# A nanobody against a Frankiaceae helicase

The surface this nanobody covered had two neighbouring parts: a helix face where acidic side chains surrounded a leucine, and a loop of serine, glycine, phenylalanine and proline leading into another helix. The target was a helicase from Frankiaceae, possibly just one domain of it.

Target sequence: MNNEPQIAAADRARRRERLEHSVQQLSDAQVQADEDEFRLGLAALREFSHNHGHTRVPDGQLDPSGFPLATWVAGQRVAHLEDRLPPARRSALERIPGWQWEPATQR

Starting nanobody: QVQLVESGGGLVQAGGSLRLSCAASGFTSPILQMAWYRQAPGKEREWVAAIFAGRVGTKYADSVKGRFTISRDNAKNTVYLQMNSLKPEDTAVYYCYVFTDDPYWGQGTQVTVSA

Structure prediction before any mutation:
Amino acid sequence: MNNEPQIAAADRARRRERLEHSVQQLSDAQVQADEDEFRLGLAALREFSHNHGHTRVPDGQLDPSGFPLATWVAGQRVAHLEDRLPPARRSALERIPGWQWEPATQR
Amino acid sequence: QVQLVESGGGLVQAGGSLRLSCAASGFTSPILQMAWYRQAPGKEREWVAAIFAGRVGTKYADSVKGRFTISRDNAKNTVYLQMNSLKPEDTAVYYCYVFTDDPYWGQGTQVTVSA
Repeated sequence: MNNEPQIAAADRARRRERLEHSVQQLSDAQVQADEDEFRLGLAALREFSHNHGHTRVPDGQLDPSGFPLATWVAGQRVAHLEDRLPPARRSALERIPGWQWEPATQR
Repeated sequence: QVQLVESGGGLVQAGGSLRLSCAASGFTSPILQMAWYRQAPGKEREWVAAIFAGRVGTKYADSVKGRFTISRDNAKNTVYLQMNSLKPEDTAVYYCYVFTDDPYWGQGTQVTVSA
């Protein structure tokens, strides 16, 4: 009997440690995935701007490569509106020729 | 030096399956996209399936949804296309595509689906 509480505590500690490690790995992976997605979206938008002379991506349209550019662009505009867009990302988008934060929408 | 080595093409009867592989090597920048395109005789190259970085995940052309599955092995930098329930209209040269800061194309592998 006297070892069951100590064994159970050790098991809980090991489970907690594994969980904490897994959460950190997921957090790091999420940060990297988010950065990669931004680079990809920016590259797709740059190509769209080059080909069309503007950044008014048609609603629901996929890029010729299957990338959901319209959805991605809308997400960046919403993040900016909600003050969630990091300054570096704001600057990167603003350097795209023809970029507008509120294209053809009322205030 | 960047290399894309495709394999797995061939001749198969309608309703059959093939698995294409593309081993990517020599990349020094992060791979943001791996994809398959195809080109049938007399037609333009068309997108088939892609794995995108981030939360976008996998996407498929409507003509192959439910029949084809794209996957990757990150340890080997290899992308696969599992092609099931093949139809004669799937006959084409299939090209591996990788995007980093630049696009890279494989040489293509022939898939022929006979009636």

The structures and binding effects described here all came from computation, not measurement. Residues are numbered sequentially along each chain, without an antibody numbering scheme.

## CDR2 against the acidic helix

The first mutant was G54->Y, in the binder's CDR2, where glycine only grazed the target's A33 and E37. It was predicted to bind much worse than the starting design. No reliable binding pose emerged, perhaps because the turn could not accommodate a large ring.

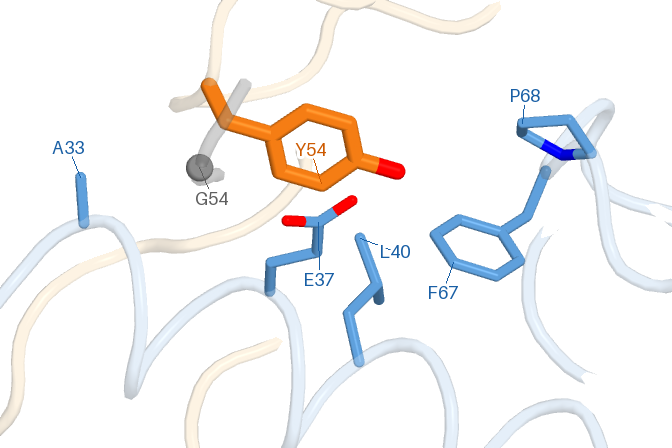
G54->Y near the target's A33, E37, L40, F67 and P68, with the old side chain gray, the new one orange and target residues blue. Dashes in these pictures mark polar contacts in a single prediction; some don't hold up in repeat predictions, and the text doesn't count them.

G54->L put an aliphatic side chain at the same lightly touching position. The predicted effect was strongly negative. The pose was again uncertain, suggesting that the trouble went beyond aromatic rings.

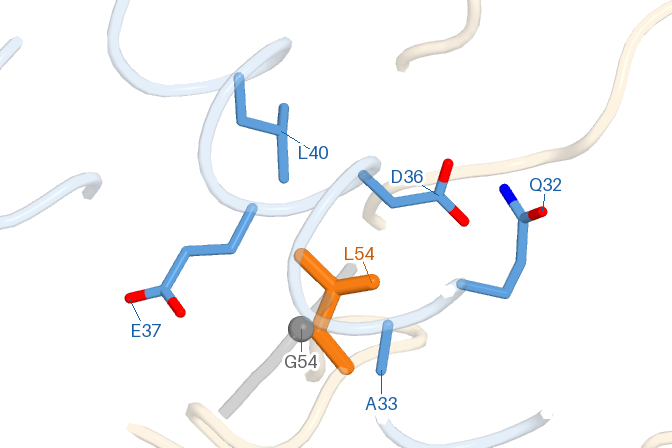
G54->L with the target's Q32, A33, D36, E37 and L40.

G54->T offered the target's A33 and E37 a small polar group in place of glycine. This mutant was predicted to bind worse, though by less than the previous two. It also lacked a dependable pose. Glycine can adopt backbone angles that other residues resist, and the turn may have needed that freedom.

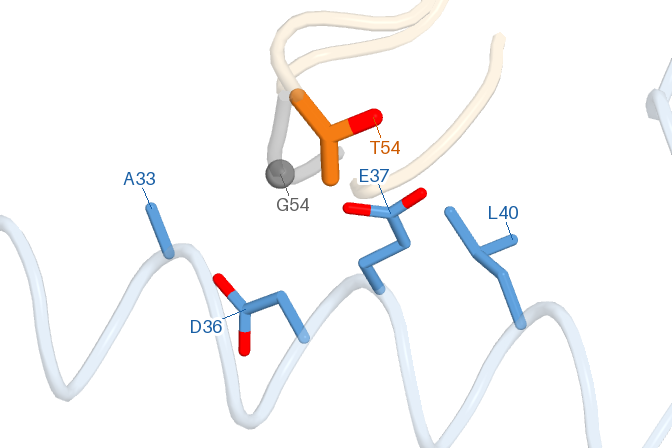
G54->T beside the target's A33, D36, E37 and L40.

## Between the helix and the loop

Still on the starting design, F52->N replaced a CDR2 ring that lay against the target's L40, G66 and F67. The predicted effect was large and positive, and this became the best design so far. The binder's N52 kept contact with L40 and F67, while its Q33 gained contact with the target's L40 and S65. The shorter side chain may have let neighbouring residues settle closer.

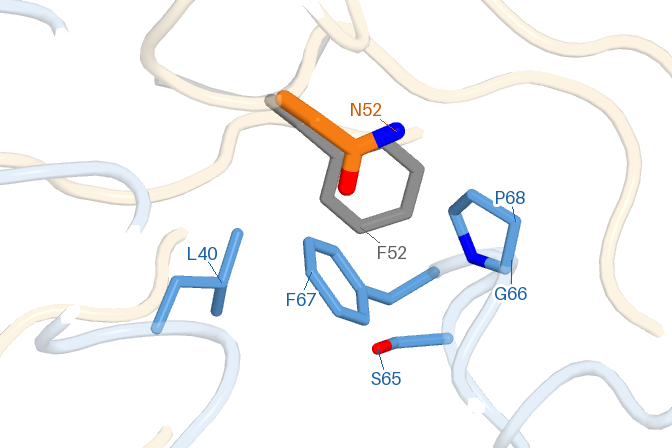
F52->N among the target's L40, S65, G66, F67 and P68.

N52->Q added one methylene to the asparagine that touched the target's L40 and F67. Predicted binding was far worse, so asparagine stayed. The complex could not be modelled with confidence. Since both residues carry an amide, the position probably depended on size and reach more than on polarity alone.

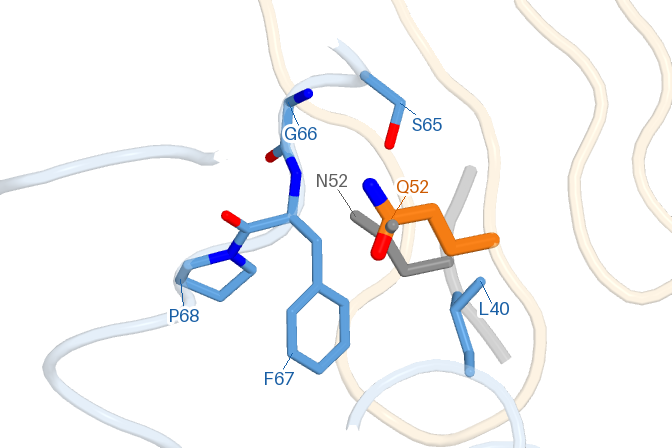
N52->Q with the target's L40, S65, G66, F67 and P68.

## The charged rim and CDR1

The next mutant combined P30->S, R55->K and P103->K. The binder's P30 had brushed the target's D36 and R39, and P103 had made no steady contact. Its R55 had formed a salt bridge with the target's D34 and a hydrogen bond from its own backbone to E37.

Together they were predicted to bind better, and all three were carried forward. The new K103 formed a salt bridge with the target's E47, K55 kept the backbone bond but not the D34 bridge, and S30 lightly touched the target's Q32, D36 and R39. The binder's Q33 lost its packing against the target's S65. The added charge pair was a plausible benefit, but no mutation was tested alone.

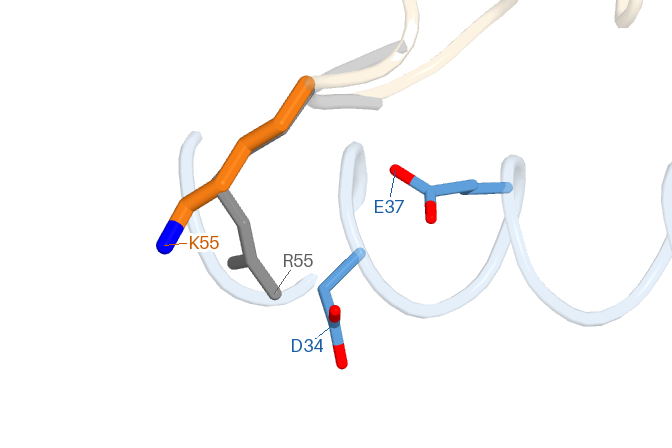
R55->K beside the target's D34 and E37.

S30->K, L32->E and D101->Q came next as a set. The binder's S30 had skimmed the target's Q32, D36 and R39, L32 had rested against D36, R39 and L40, and D101 had formed a salt bridge with R39. The predicted effect was strongly negative, and no trustworthy pose remained. Giving up a hydrophobic contact and a charge pair could both have contributed.

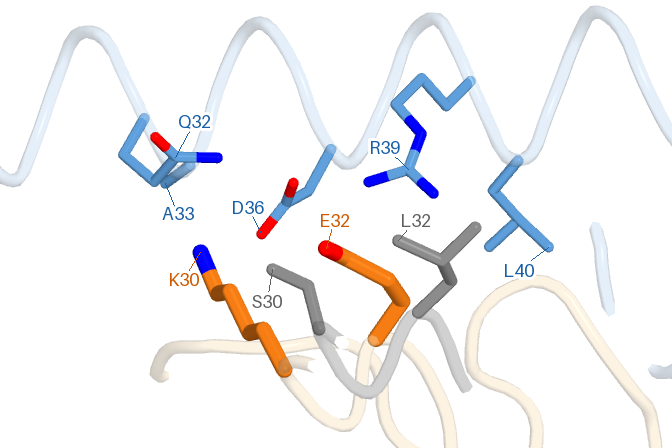
L32->E and S30->K laid onto the earlier design's pose, with the target's Q32, A33, D36, R39 and L40.

## CDR2 from its tip to the target's loop

G54->D introduced an acid where the binder's glycine just reached the target's A33 and E37. It was predicted to bind much worse than the best design so far, and its placement was uncertain. Repulsion from E37 may have added to the cost of losing glycine.

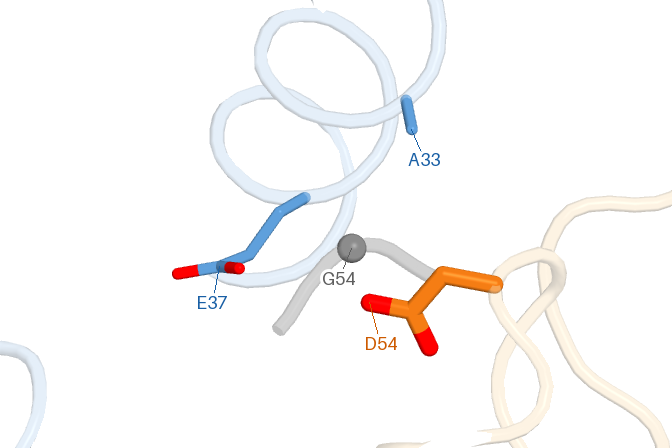
G54->D laid onto the earlier design's pose, near the target's A33 and E37.

V56->F enlarged a CDR2 side chain that contacted the target's E37, F67 and P68. The predicted effect was positive, making this the best design so far. The ring kept those partners and reached the target's T71 and W72, while the binder's K55 gained a salt bridge with E37. Phenylalanine probably covered a partly aromatic patch that valine was too short to fill.

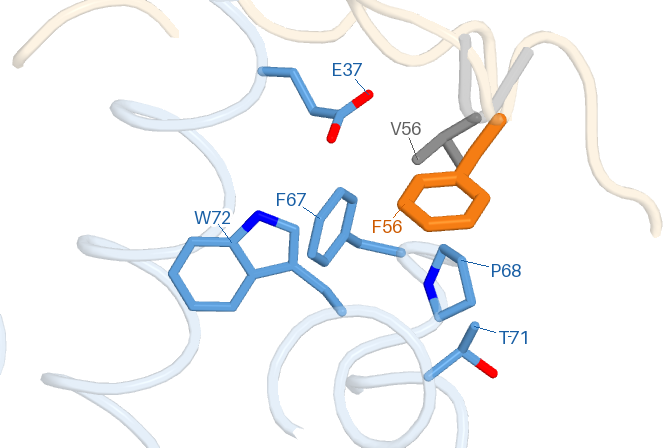
V56->F with the target's E37, F67, P68, T71 and W72.

## Across the three binding loops

Another mutant joined A50->N, F99->V and K103->H. The binder's A50 had lightly touched the target's S65 and G66, F99 had covered L40 and A43, and K103 had paired with E47.

The combination was predicted to bind far worse. N50 touched the target's G66 and hydrogen bonded to the backbone of S65 and G66, but the binder's N52 lost a bond it had been making to that G66 backbone. V99 only grazed the target's L40, and H103 had no steady partner. These losses apparently outweighed the new bonds, though their shares could not be separated.

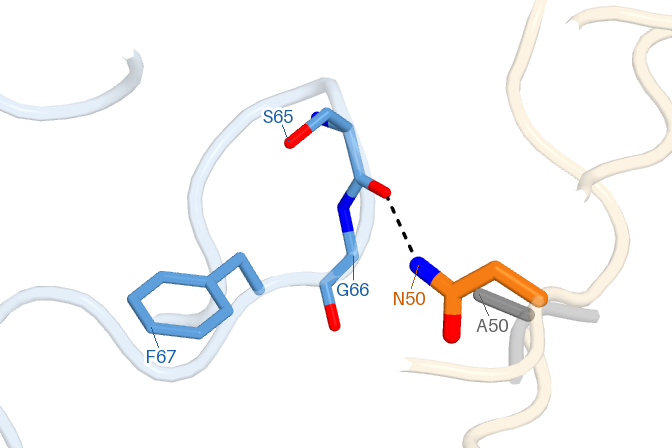
A50->N beside the target's S65, G66 and F67.

Q33->E, G54->S and F56->G were then made together. The binder's Q33 had touched the target's L40 and S65, hydrogen bonding to both the side chain and backbone of S65. G54 had grazed the target's A33 and E37, and F56 had spanned E37, F67, P68, T71 and W72.

The predicted effect was large and negative. The nanobody took a different pose, with its E33 against the target's P68 and hydrogen bonded to T71. Its S54 bonded to the target's E37, and G56 made no steady contact. Altering several supports at once probably undid the original fit.

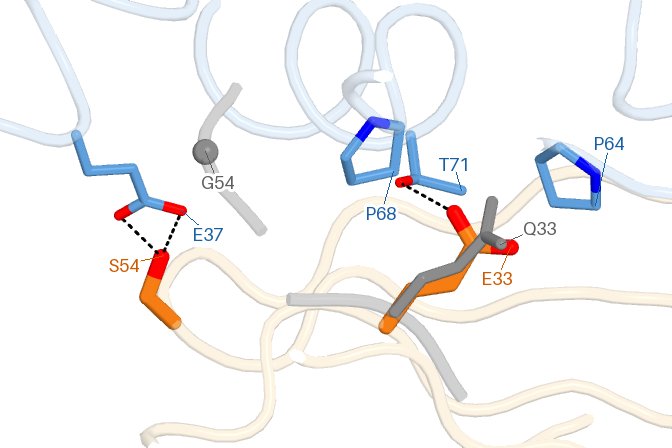
Q33->E and G54->S with the target's E37, P64, P68 and T71, the old binder laid onto the new pose.

## Along the helix face

L32->E was also tried alone, replacing the CDR1 leucine that lay against the target's D36, R39 and L40. It was predicted to bind much worse, with no convincing pose, so this mutation could cause a large drop without its earlier companions. Although R39 offered a positive partner, an acid was likely a poor neighbour for D36 and L40.

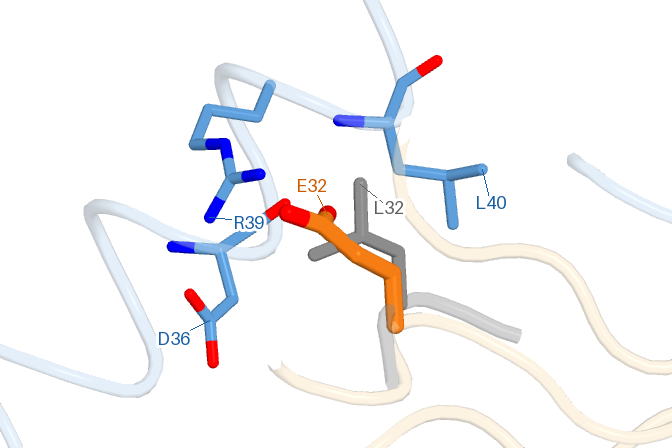
L32->E laid onto the earlier design's pose, with the target's D36, R39 and L40.

G54->R brought a positive charge to the glycine position that skimmed the target's A33 and E37. The predicted effect was strongly negative. R54 reached the target's Q30, A33 and D34 and formed a salt bridge with D34. The binder's A53 and K55 gained packing against the target's E37, but K55 lost both its backbone bond and its salt bridge there. The new charge pair seemed to come at the price of a disturbed turn.

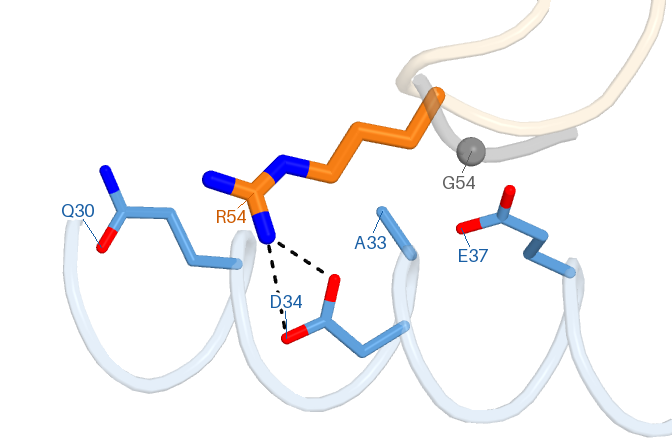
G54->R among the target's Q30, A33, D34 and E37.

F99->M exchanged the CDR3 ring covering the target's L40 and A43 for a flexible hydrophobic chain. Predicted binding was essentially unchanged, and phenylalanine was retained. M99 kept L40 but not A43, and the binder's K59 lost contact with the target's P68. Covering L40 may have been this position's main job.

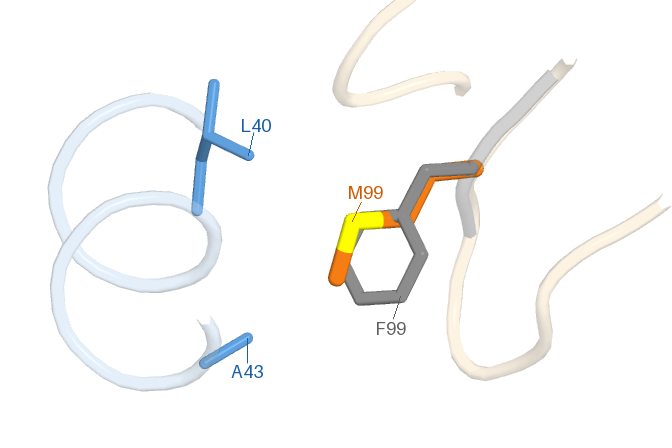
F99->M with the target's L40 and A43.

## Around the target's loop and leucine

The mutations Q33->R, A53->G and F56->L formed the next mutant. The binder's Q33 had contacted the target's L40 and bonded to S65, A53 had rested on D36, and F56 had covered the patch around F67 and W72. This mutant was predicted to bind far worse. Without a reliable pose, the contacts could not show which mutation was responsible.

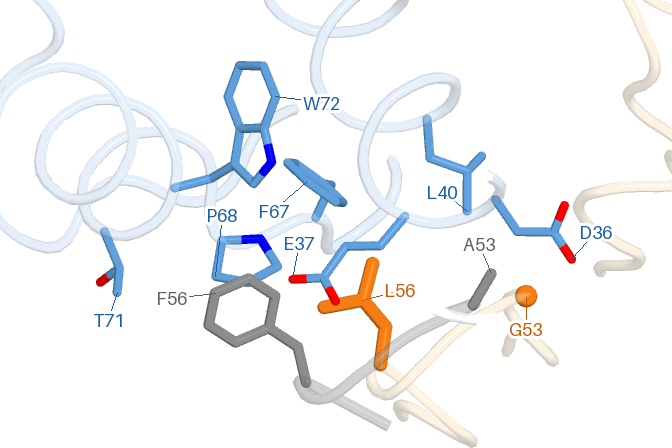
F56->L and A53->G with the target's D36, E37, L40, F67, P68, T71 and W72.

Q33->L, K55->H and F56->Y were likewise combined. The binder's Q33 had hydrogen bonded to the target's S65, K55 had held E37 through its backbone and charge, and F56 had reached from E37 to W72. The predicted effect was strongly negative, and the pose was unresolved. Leucine's side chain cannot hydrogen bond and histidine is usually uncharged, so the loss could not be pinned on tyrosine.

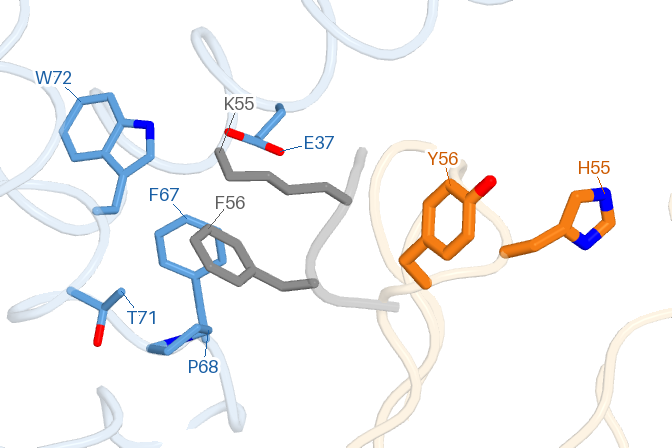
F56->Y and K55->H laid onto the earlier design's pose, with the target's E37, F67, P68, T71 and W72.

A50->L enlarged a binder residue that only just met the target's S65 and G66. It was predicted to bind worse. L50 pressed against G66, while the binder's framework W47 lost its packing against S65. The extra bulk may have nudged the target's loop away from the framework.

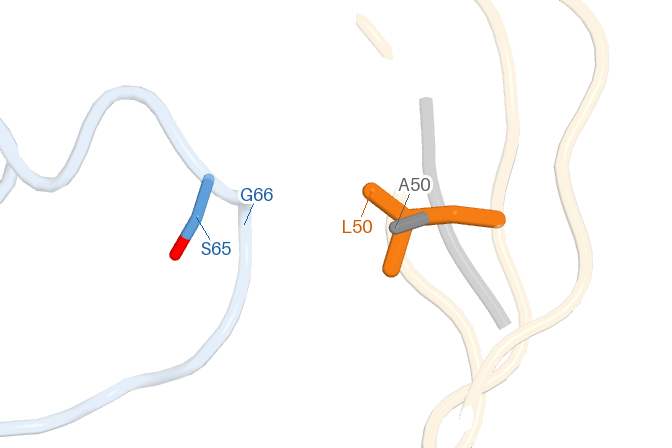
A50->L next to the target's S65 and G66.

L32->F, N52->T and G54->A were tested together. The binder's L32 had touched the target's D36, R39 and L40, N52 had contacted L40 and F67 and bonded to the G66 backbone, and G54 had grazed A33 and E37. Predicted binding was much worse, and no dependable pose was found. Each position had been sensitive before, so any of the three could have contributed.

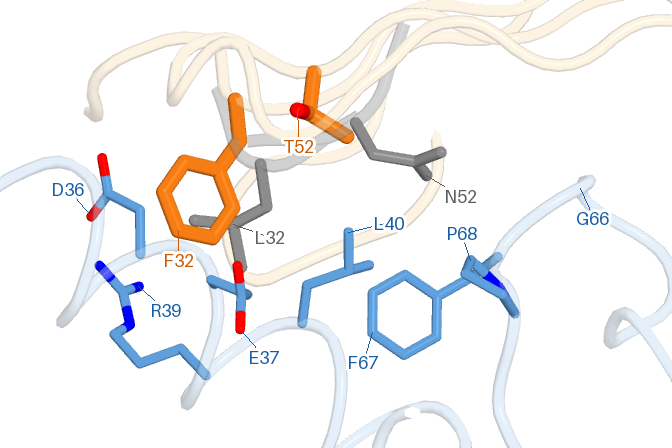
L32->F and N52->T laid onto the earlier design's pose, with the target's D36, E37, R39, L40, G66, F67 and P68.

## The whole interface

The best design overall carried P30->S, F52->N, R55->K, V56->F and P103->K. It was predicted to bind far better than the starting nanobody, with a confidently modelled interface.

Final nanobody: QVQLVESGGGLVQAGGSLRLSCAASGFTSSILQMAWYRQAPGKEREWVAAINAGKFGTKYADSVKGRFTISRDNAKNTVYLQMNSLKPEDTAVYYCYVFTDDKYWGQGTQVTVSA

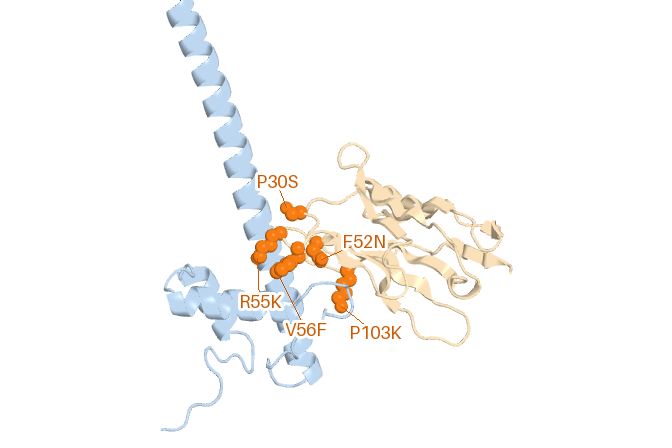
The whole final complex, with the target pale blue, the binder pale orange and side chains that differ from the start as orange spheres.

The predictions favored hydrophobic cover for the target's L40, supplied by the binder's L32 and by phenylalanine or methionine at 99. They favored a compact asparagine at binder position 52, next to the target's G66 and F67, and phenylalanine at 56 to reach T71 and W72. The target's loop around S65 took hydrogen bonds from the binder's Q33 and framework Y37 and W47. Lysines at binder positions 55 and 103 paired with the target's E37 and E47, although their separate value was untested.

The predictions argued against replacing the binder's G54, placing an acid at 32, lengthening N52 or adding bulk at 50. On this surface, they favored new contacts that left the existing bonds to the target's E37 and its loop intact.